Scientist: The target is a putative pre-16S rRNA nuclease from a Candidatus Saccharibacteria bacterium, possibly just one domain of it.

Its sequence is: MASTTMQTQINNIFGLDVGNKRVGIAMANTLARLSSPHITLVRDEEFWSKLDNLISEEMVSVLVVGLPRNLDGEDTAQTLATREFVAELKEHFSGEIVMQDEALTSIKAEQELSSRKTQFSKADIDSLAATYILDDYLNEMARG

The starting binder, a 64-residue minibinder, is: MTDEEREEQRRRNAKFVAIIRRQVGAALDLMRERPRLVTPEKARGLFEAVDEFAELLARELAAQ

The two are predicted to dock like this:
């Protein structure tokens, strides 16, 4: 009986916070529905090969990309740059790509890290900001 | 199913389970290190995920 099967499918998911120099990555799965920072990649000549390897090693089937807009909900230069990144991403990833509206995630990430006793880097900000993007996606998916 | 197909399925399942276990562990670590970020809803969600993970593992063991 289908009701005795607790799970039909579990997806491993990366959340991406795309910047000009770096991409912050968070990870979650649809079973736990909690995100955590994973890594930040520099957008250098090896970026795409490193991302491909991470996707393969973590068996990722969904990528959630943050789509930054200003406080009025309007596109900015960063919004356009992110759309161009996603167009290129589609050449490297055949699974599901979701664009998730975001605002203030880097500010929230920096405030959170500043409240801790430990030191942090820009990469820490980027990967934590990616968790906020991914958490928003997971919350919206749960509501339907 | 051949022995080779059964072994390949076990390897894929083991890799998938290891990834899930690591993700649940990371979430538990974040809750321990950042308790102010833990709401009752997130804490309940994590315990539900641990229960669902146990069911996944049991299903994989039964399929051997």
């Amino acid at each position: 009986m289908a009701s005795t099967t607790m799970q039909t499918q579990i997806n491993n998911i990366f959340g991406l916070d795309v910047g000009n120099k770096r991409v912050g990555i968070a990870m979650a799965n649809t079973l736990a529905r909690l995100s955590s920072p994973h890594i930040t990649l520099v957008r250098d000549e090896e970026f795409w090969s490193k991302l491909d390897n991470l996707i393969s090693e973590e068996m990722v089937s969904v990528l959630v990309v943050g789509l930054p807009r200003n406080l009025d909900g309007e596109d900015t230069a960063q919004t356009l740059a992110t759309r161009e990144f996603v167009a290129e991403l589609k050449e490297h990833f055949s699974g599901e790509i979701v664009m998730q509206d975001e605002a203030l995630t880097s500010i929230k990430a920096e405030q959170e890290l500043s409240s801790r006793k430990t030191q942090f880097s820009k990469a820490d900000i980027d990967s934590l900001a990616a968790t906020y993007i991914l958490d928003d996606y997971l919350n919206e998916m749960a509501r339907g | 199913m051949t022995d080779e197909e059964r072994e390949e399925q076990r390897r894929r399942n083991a890799k998938f389970v290891a990834i899930i276990r690591r993700q649940v562990g990371a979430a538990l670590d974040l809750m321990r290190e950042r308790p102010r970020l833990v709401t009752p809803e997130k804490a309940r969600g994590l315990f539900e995920a641990v229960d669902e993970f146990a069911e996944l593992l049991a299903r994989e063991l039964a399929a051997q």

What is the site like?

Colleague: It spans strands, loops and helices, mixing hydrophobic, polar and charged side chains. Every structure here is computed, and every effect on binding is a judgment from a modelled interface, not a measurement.

Scientist: The first trial is L30H, in the binder's first helix. Would it be worth keeping for binding?

Colleague: The starting binder has no reliable pose, so Leu30 has no contacts to assign. Yes, predicted binding improves. His30 rests against the target's Ser36 and Pro37, where a flat, polar ring may suit the surface better than leucine. This becomes the working design.

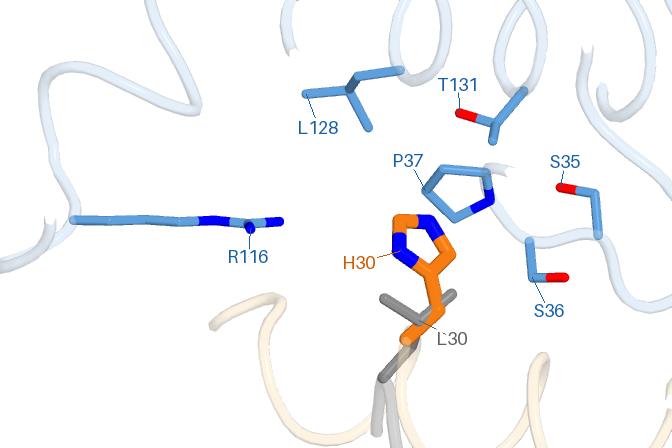
L30H near the target's Ser36 and Pro37, with the old side chain gray, the new one orange and target residues blue. Throughout, dashed lines are the polar contacts of just the one model drawn; the description keeps to bonds found in a majority of the models.

Scientist: Binder Gln23 hydrogen-bonds to the target's backbone at Met27, Asn29 and Leu34 and to the Asn29 side chain, and lies against Met27 and Ala28. Does Q23Y improve binding, or is it a liability?

Colleague: It's a severe liability in the prediction, and the binder no longer settles convincingly. Glutamine's amide can donate and accept several hydrogen bonds at once, which a bulky ring with one hydroxyl probably cannot reproduce.

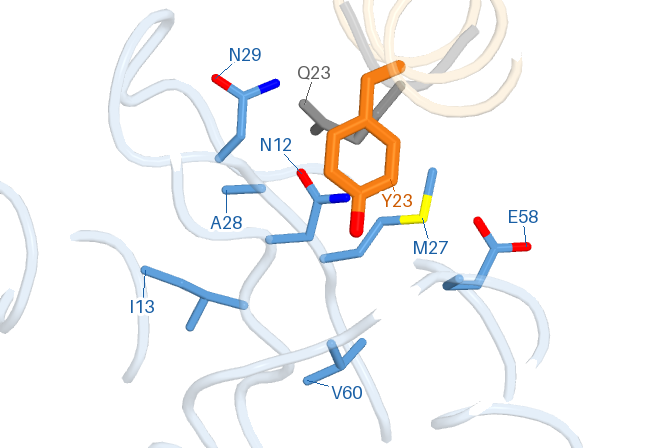
Q23Y with target residues including Met27, Ala28 and Asn29.

Scientist: Assume A27L is introduced, one turn along, where the binder's alanine touches the target's Leu34. Is binding predicted to drop?

Colleague: Yes, it's predicted to drop sharply, and no dependable pose remains. The helix seems to approach the target too closely here to fit a leucine.

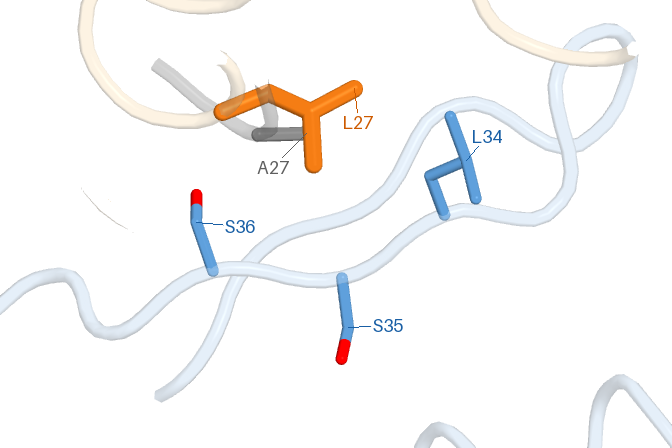
A27L beside the target's Leu34, Ser35 and Ser36.

Scientist: Phe16, earlier in that helix, packs against the target's Ile10 and Met59. Is F16S likely to make the binder stickier?

Colleague: No, it's expected to be far less sticky, with its placement uncertain. Small, polar serine presumably cannot cover the hydrophobic patch that the ring does.

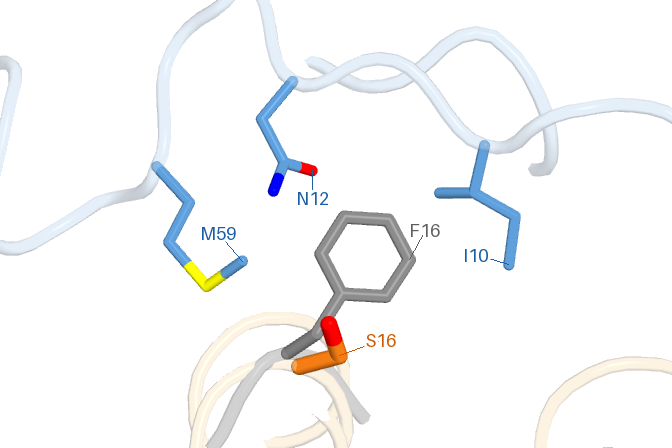
F16S with the target's Ile10, Asn12 and Met59.

Scientist: Binder Arg22 forms a salt bridge with the target's Glu58. Compared with the working design, does the R22Q version bind better?

Colleague: No, computed binding declines steeply, and the docking becomes unreliable. Glutamine is shorter and neutral, so losing the charge pair is the likely cause.

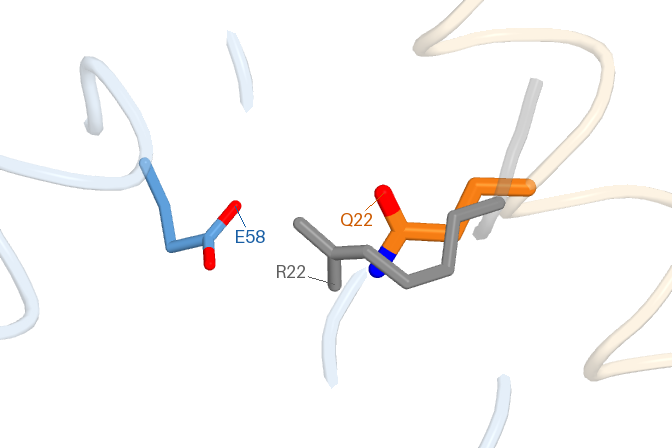
R22Q beside the target's Glu58.

Scientist: Ile20, in the same helix, leans on the target's Ile10. True or false: the I20W variant binds less tightly than the working design.

Colleague: True, it's predicted to bind less tightly. Trp20 only grazes the target's Asn29 and Leu31, and binder Gln23 loses its hydrogen bond to the Met27 backbone. The large ring may nudge the helix out of place.

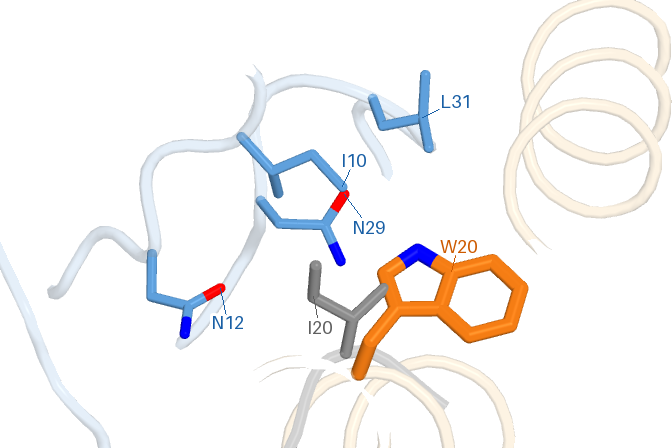
I20W among the target's Ile10, Asn12, Asn29 and Leu31.

Scientist: Its neighbor Ile19 sits against the target's Glu58 and Met59. If I19Q were adopted, would it be worth keeping?

Colleague: No, modelled binding falls a long way, and no clear arrangement emerges. Isoleucine probably fits against methionine and the carbon stretch of glutamate in a way that flexible, polar glutamine cannot.

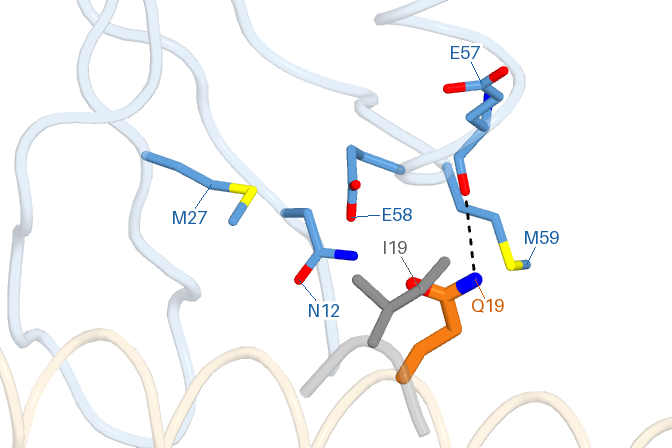
I19Q with target residues including Glu58 and Met59.

Scientist: Back at binder Ile20, with its contact to the target's Ile10, does I20V help or hurt?

Colleague: Neither; it's predicted to be neutral. Val20 brushes the target's Ile10, Asn12, Asn29 and Leu31. This position apparently tolerates a slight trim better than tryptophan's bulk. The working design keeps isoleucine.

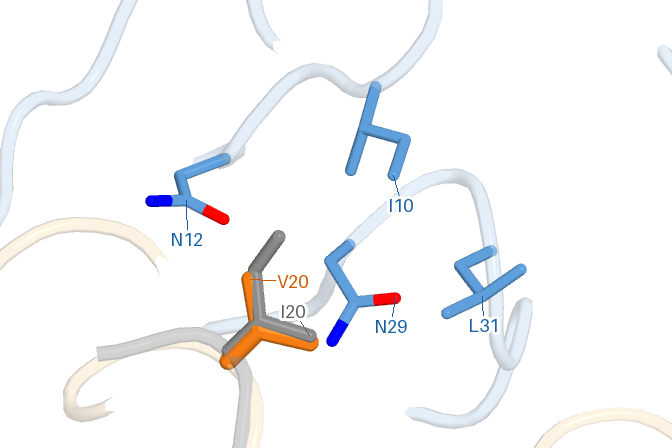
I20V among the target's Ile10, Asn12, Asn29 and Leu31.

Scientist: Glu33, late in the binder's first helix, makes a salt bridge with the target's Arg116. With E33A, is binding predicted to drop?

Colleague: No, it's predicted to stay level, although Ala33 scarcely reaches Arg116. This charge pair may be exposed enough that water competes with it, so it adds little. The replacement isn't carried forward.

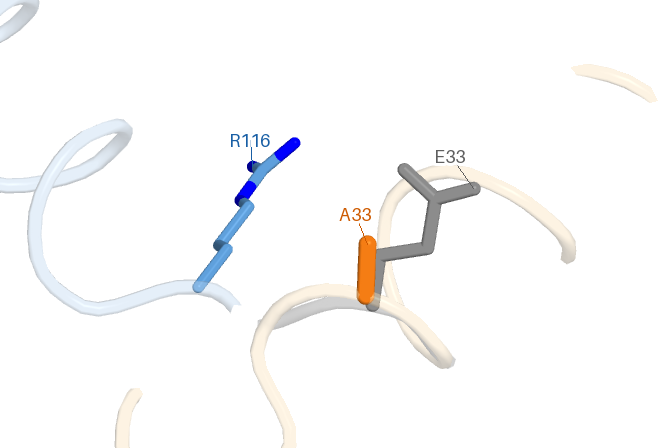
E33A beside the target's Arg116.

Scientist: Is A27S, at the binder alanine that meets the target's Leu34, likely to make it stickier?

Colleague: No, the prediction is less sticky. Ser27 keeps that contact and adds a hydrogen bond to the Leu34 backbone, but binder Gln23 loses a hydrogen bond to the target's Asn29. Along with the leucine result, this suggests a spot so snug that even an added hydroxyl disturbs its neighbors.

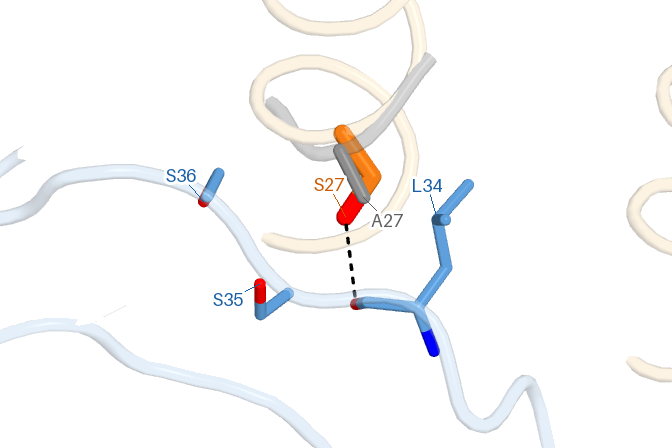
A27S beside the target's Leu34, Ser35 and Ser36.

Scientist: Leu57, in the binder's second helix, has no lasting contact with the target. Does the L57I version improve on the working design?

Colleague: No, computed binding is on a par. Ile57 doesn't engage the target either, so exchanging similar hydrophobic residues probably changes little. Leucine stays.

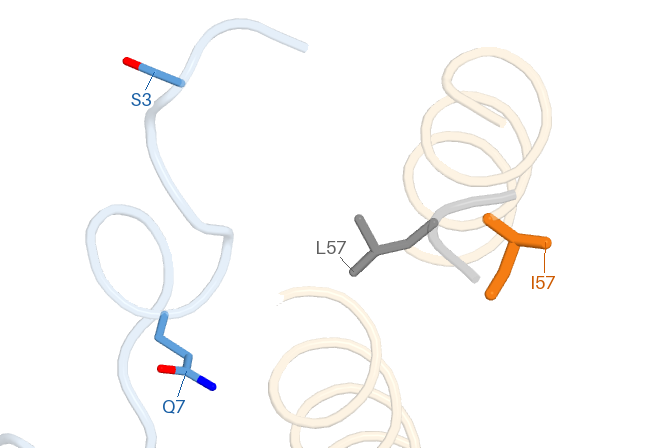
L57I with the target's Ser3 and Gln7.

Scientist: Return to binder Arg22 and its salt bridge with the target's Glu58. True or false: the R22H variant binds less tightly.

Colleague: True, far less tightly by the prediction, and without a trustworthy pose. Histidine is short and mostly uncharged at neutral pH. Like glutamine, it seems unable to supply the reach and positive charge that suit Glu58.

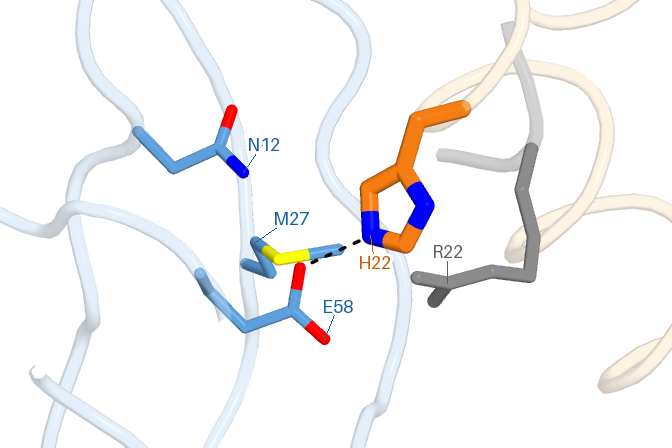
R22H with the target's Asn12, Met27 and Glu58.

Scientist: Phe53, in the binder's second helix, rests on the target's Leu31. Would F53Y be worth keeping?

Colleague: Yes, predicted binding improves. Tyr53 packs against the target's Ile10 instead. Binder Phe16 gains contact with the target's Asn12, and binder Leu46 shifts from the target's Leu34 to Ala32. No hydrogen bond to the target appears for the hydroxyl, so the gain may come from a small reseating of the helices. The working design now carries L30H and F53Y.

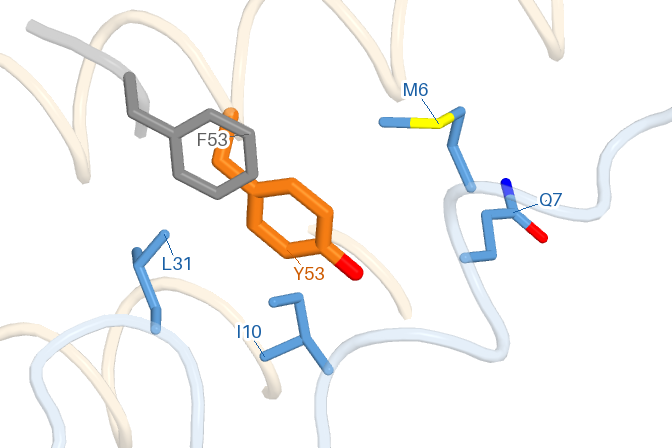
F53Y with the target's Met6, Gln7, Ile10 and Leu31.

Scientist: Lys42, earlier in that helix, makes no consistent target contact. Is K42F an improvement or a liability?

Colleague: It's a major liability in the model. Phe42 reaches the target's Leu34, and binder Lys15 gains a hydrogen bond to the target's Ser56 backbone. But the binder's Phe16 loses contact with Asn12, its Gln23 loses a hydrogen bond to Ser36, and its Val50 leaves Leu31. The new contact seems to pull the binder away from a better fit.

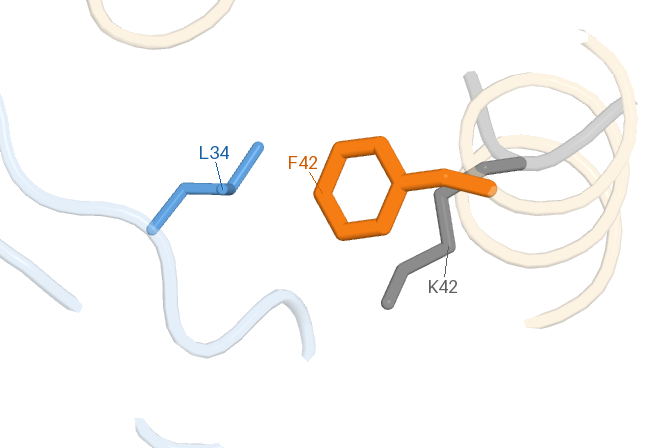
K42F beside the target's Leu34, with the old binder superposed on the new pose.

Scientist: Assume V50A is introduced, where the second helix's valine meets the target's Leu31. Is binding predicted to drop?

Colleague: Yes, it's predicted to drop. Ala50 has no stable hold on the target, and the binder's Phe16, Leu46 and Tyr53 lose their contacts with the target's Asn12, Ala32 and Ile10, respectively. Valine's bulk probably helps seat the surrounding interface.

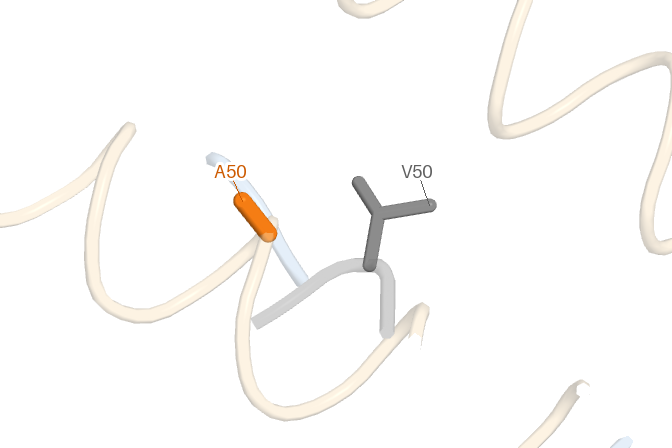
V50A with the old binder superposed on the new pose and no target residue near enough to draw.

Scientist: Pro35, in the loop between the binder's helices, has no persistent target contact. Is P35G likely to make the binder stickier?

Colleague: Yes, it's predicted to be much stickier, and it joins the working design. Gly35 stays off the target too, so contacts don't explain the gain. Glycine permits backbone angles that proline forbids, which might let the helices settle more favorably.

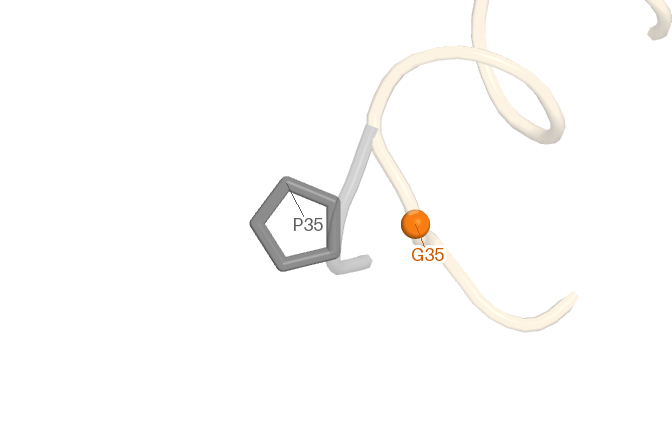
P35G, with no target residue near enough to draw.

Scientist: Which design comes out best overall?

Colleague: The one carrying L30H, F53Y and P35G. It has a confidently modelled interface and is predicted to bind far better than the start.

Its sequence is: MTDEEREEQRRRNAKFVAIIRRQVGAALDHMRERGRLVTPEKARGLFEAVDEYAELLARELAAQ

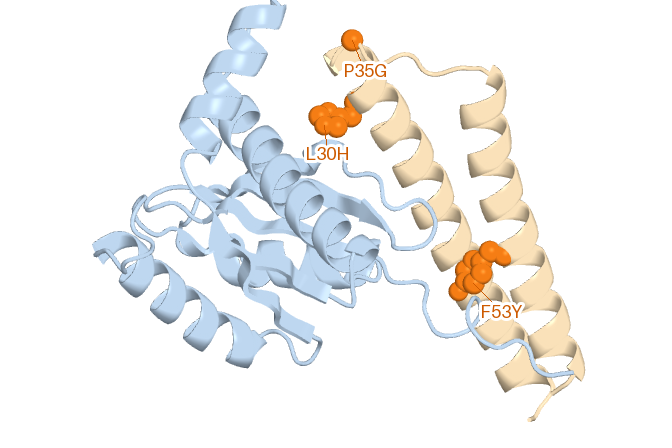
The final complex, with the target pale blue, the binder pale orange and the side chains that differ from the start as orange spheres.

Scientist: So what does this target want from a binder?

Colleague: The predictions favor a first helix with Gln23 as its polar anchor, hydrogen-bonding to the target's Met27 and Leu34 backbone and to Asn29 and Ser36. They favor hydrophobic side chains at binder positions 16 and 19, with Phe16 covering the target's Ile10, Asn12 and Met59, and Ile19 against Glu58 and Met59. The binder's position 20 suits isoleucine or valine, position 22 a long, positive arginine for Glu58, position 27 a small alanine against Leu34, and position 30 a histidine over Ser36 and Pro37.

In the second helix, they favor Val50 on the target's Leu31 and Tyr53 on its Ile10, with glycine at 35 in the connecting loop. Binder Arg34 pairs with the target's Glu112 and Asp135, though it lies near the like-charged Arg116 and no trial tests it. Binder Glu33's salt bridge looks dispensable.

The predictions argue against bulky replacements at binder positions 20, 23, 27 and 42, polar ones at 16, 19 and 27, removing the charge at 22, and shrinking Val50. They also disfavor gaining a new contact at the expense of the hydrogen bonds around the binder's Gln23.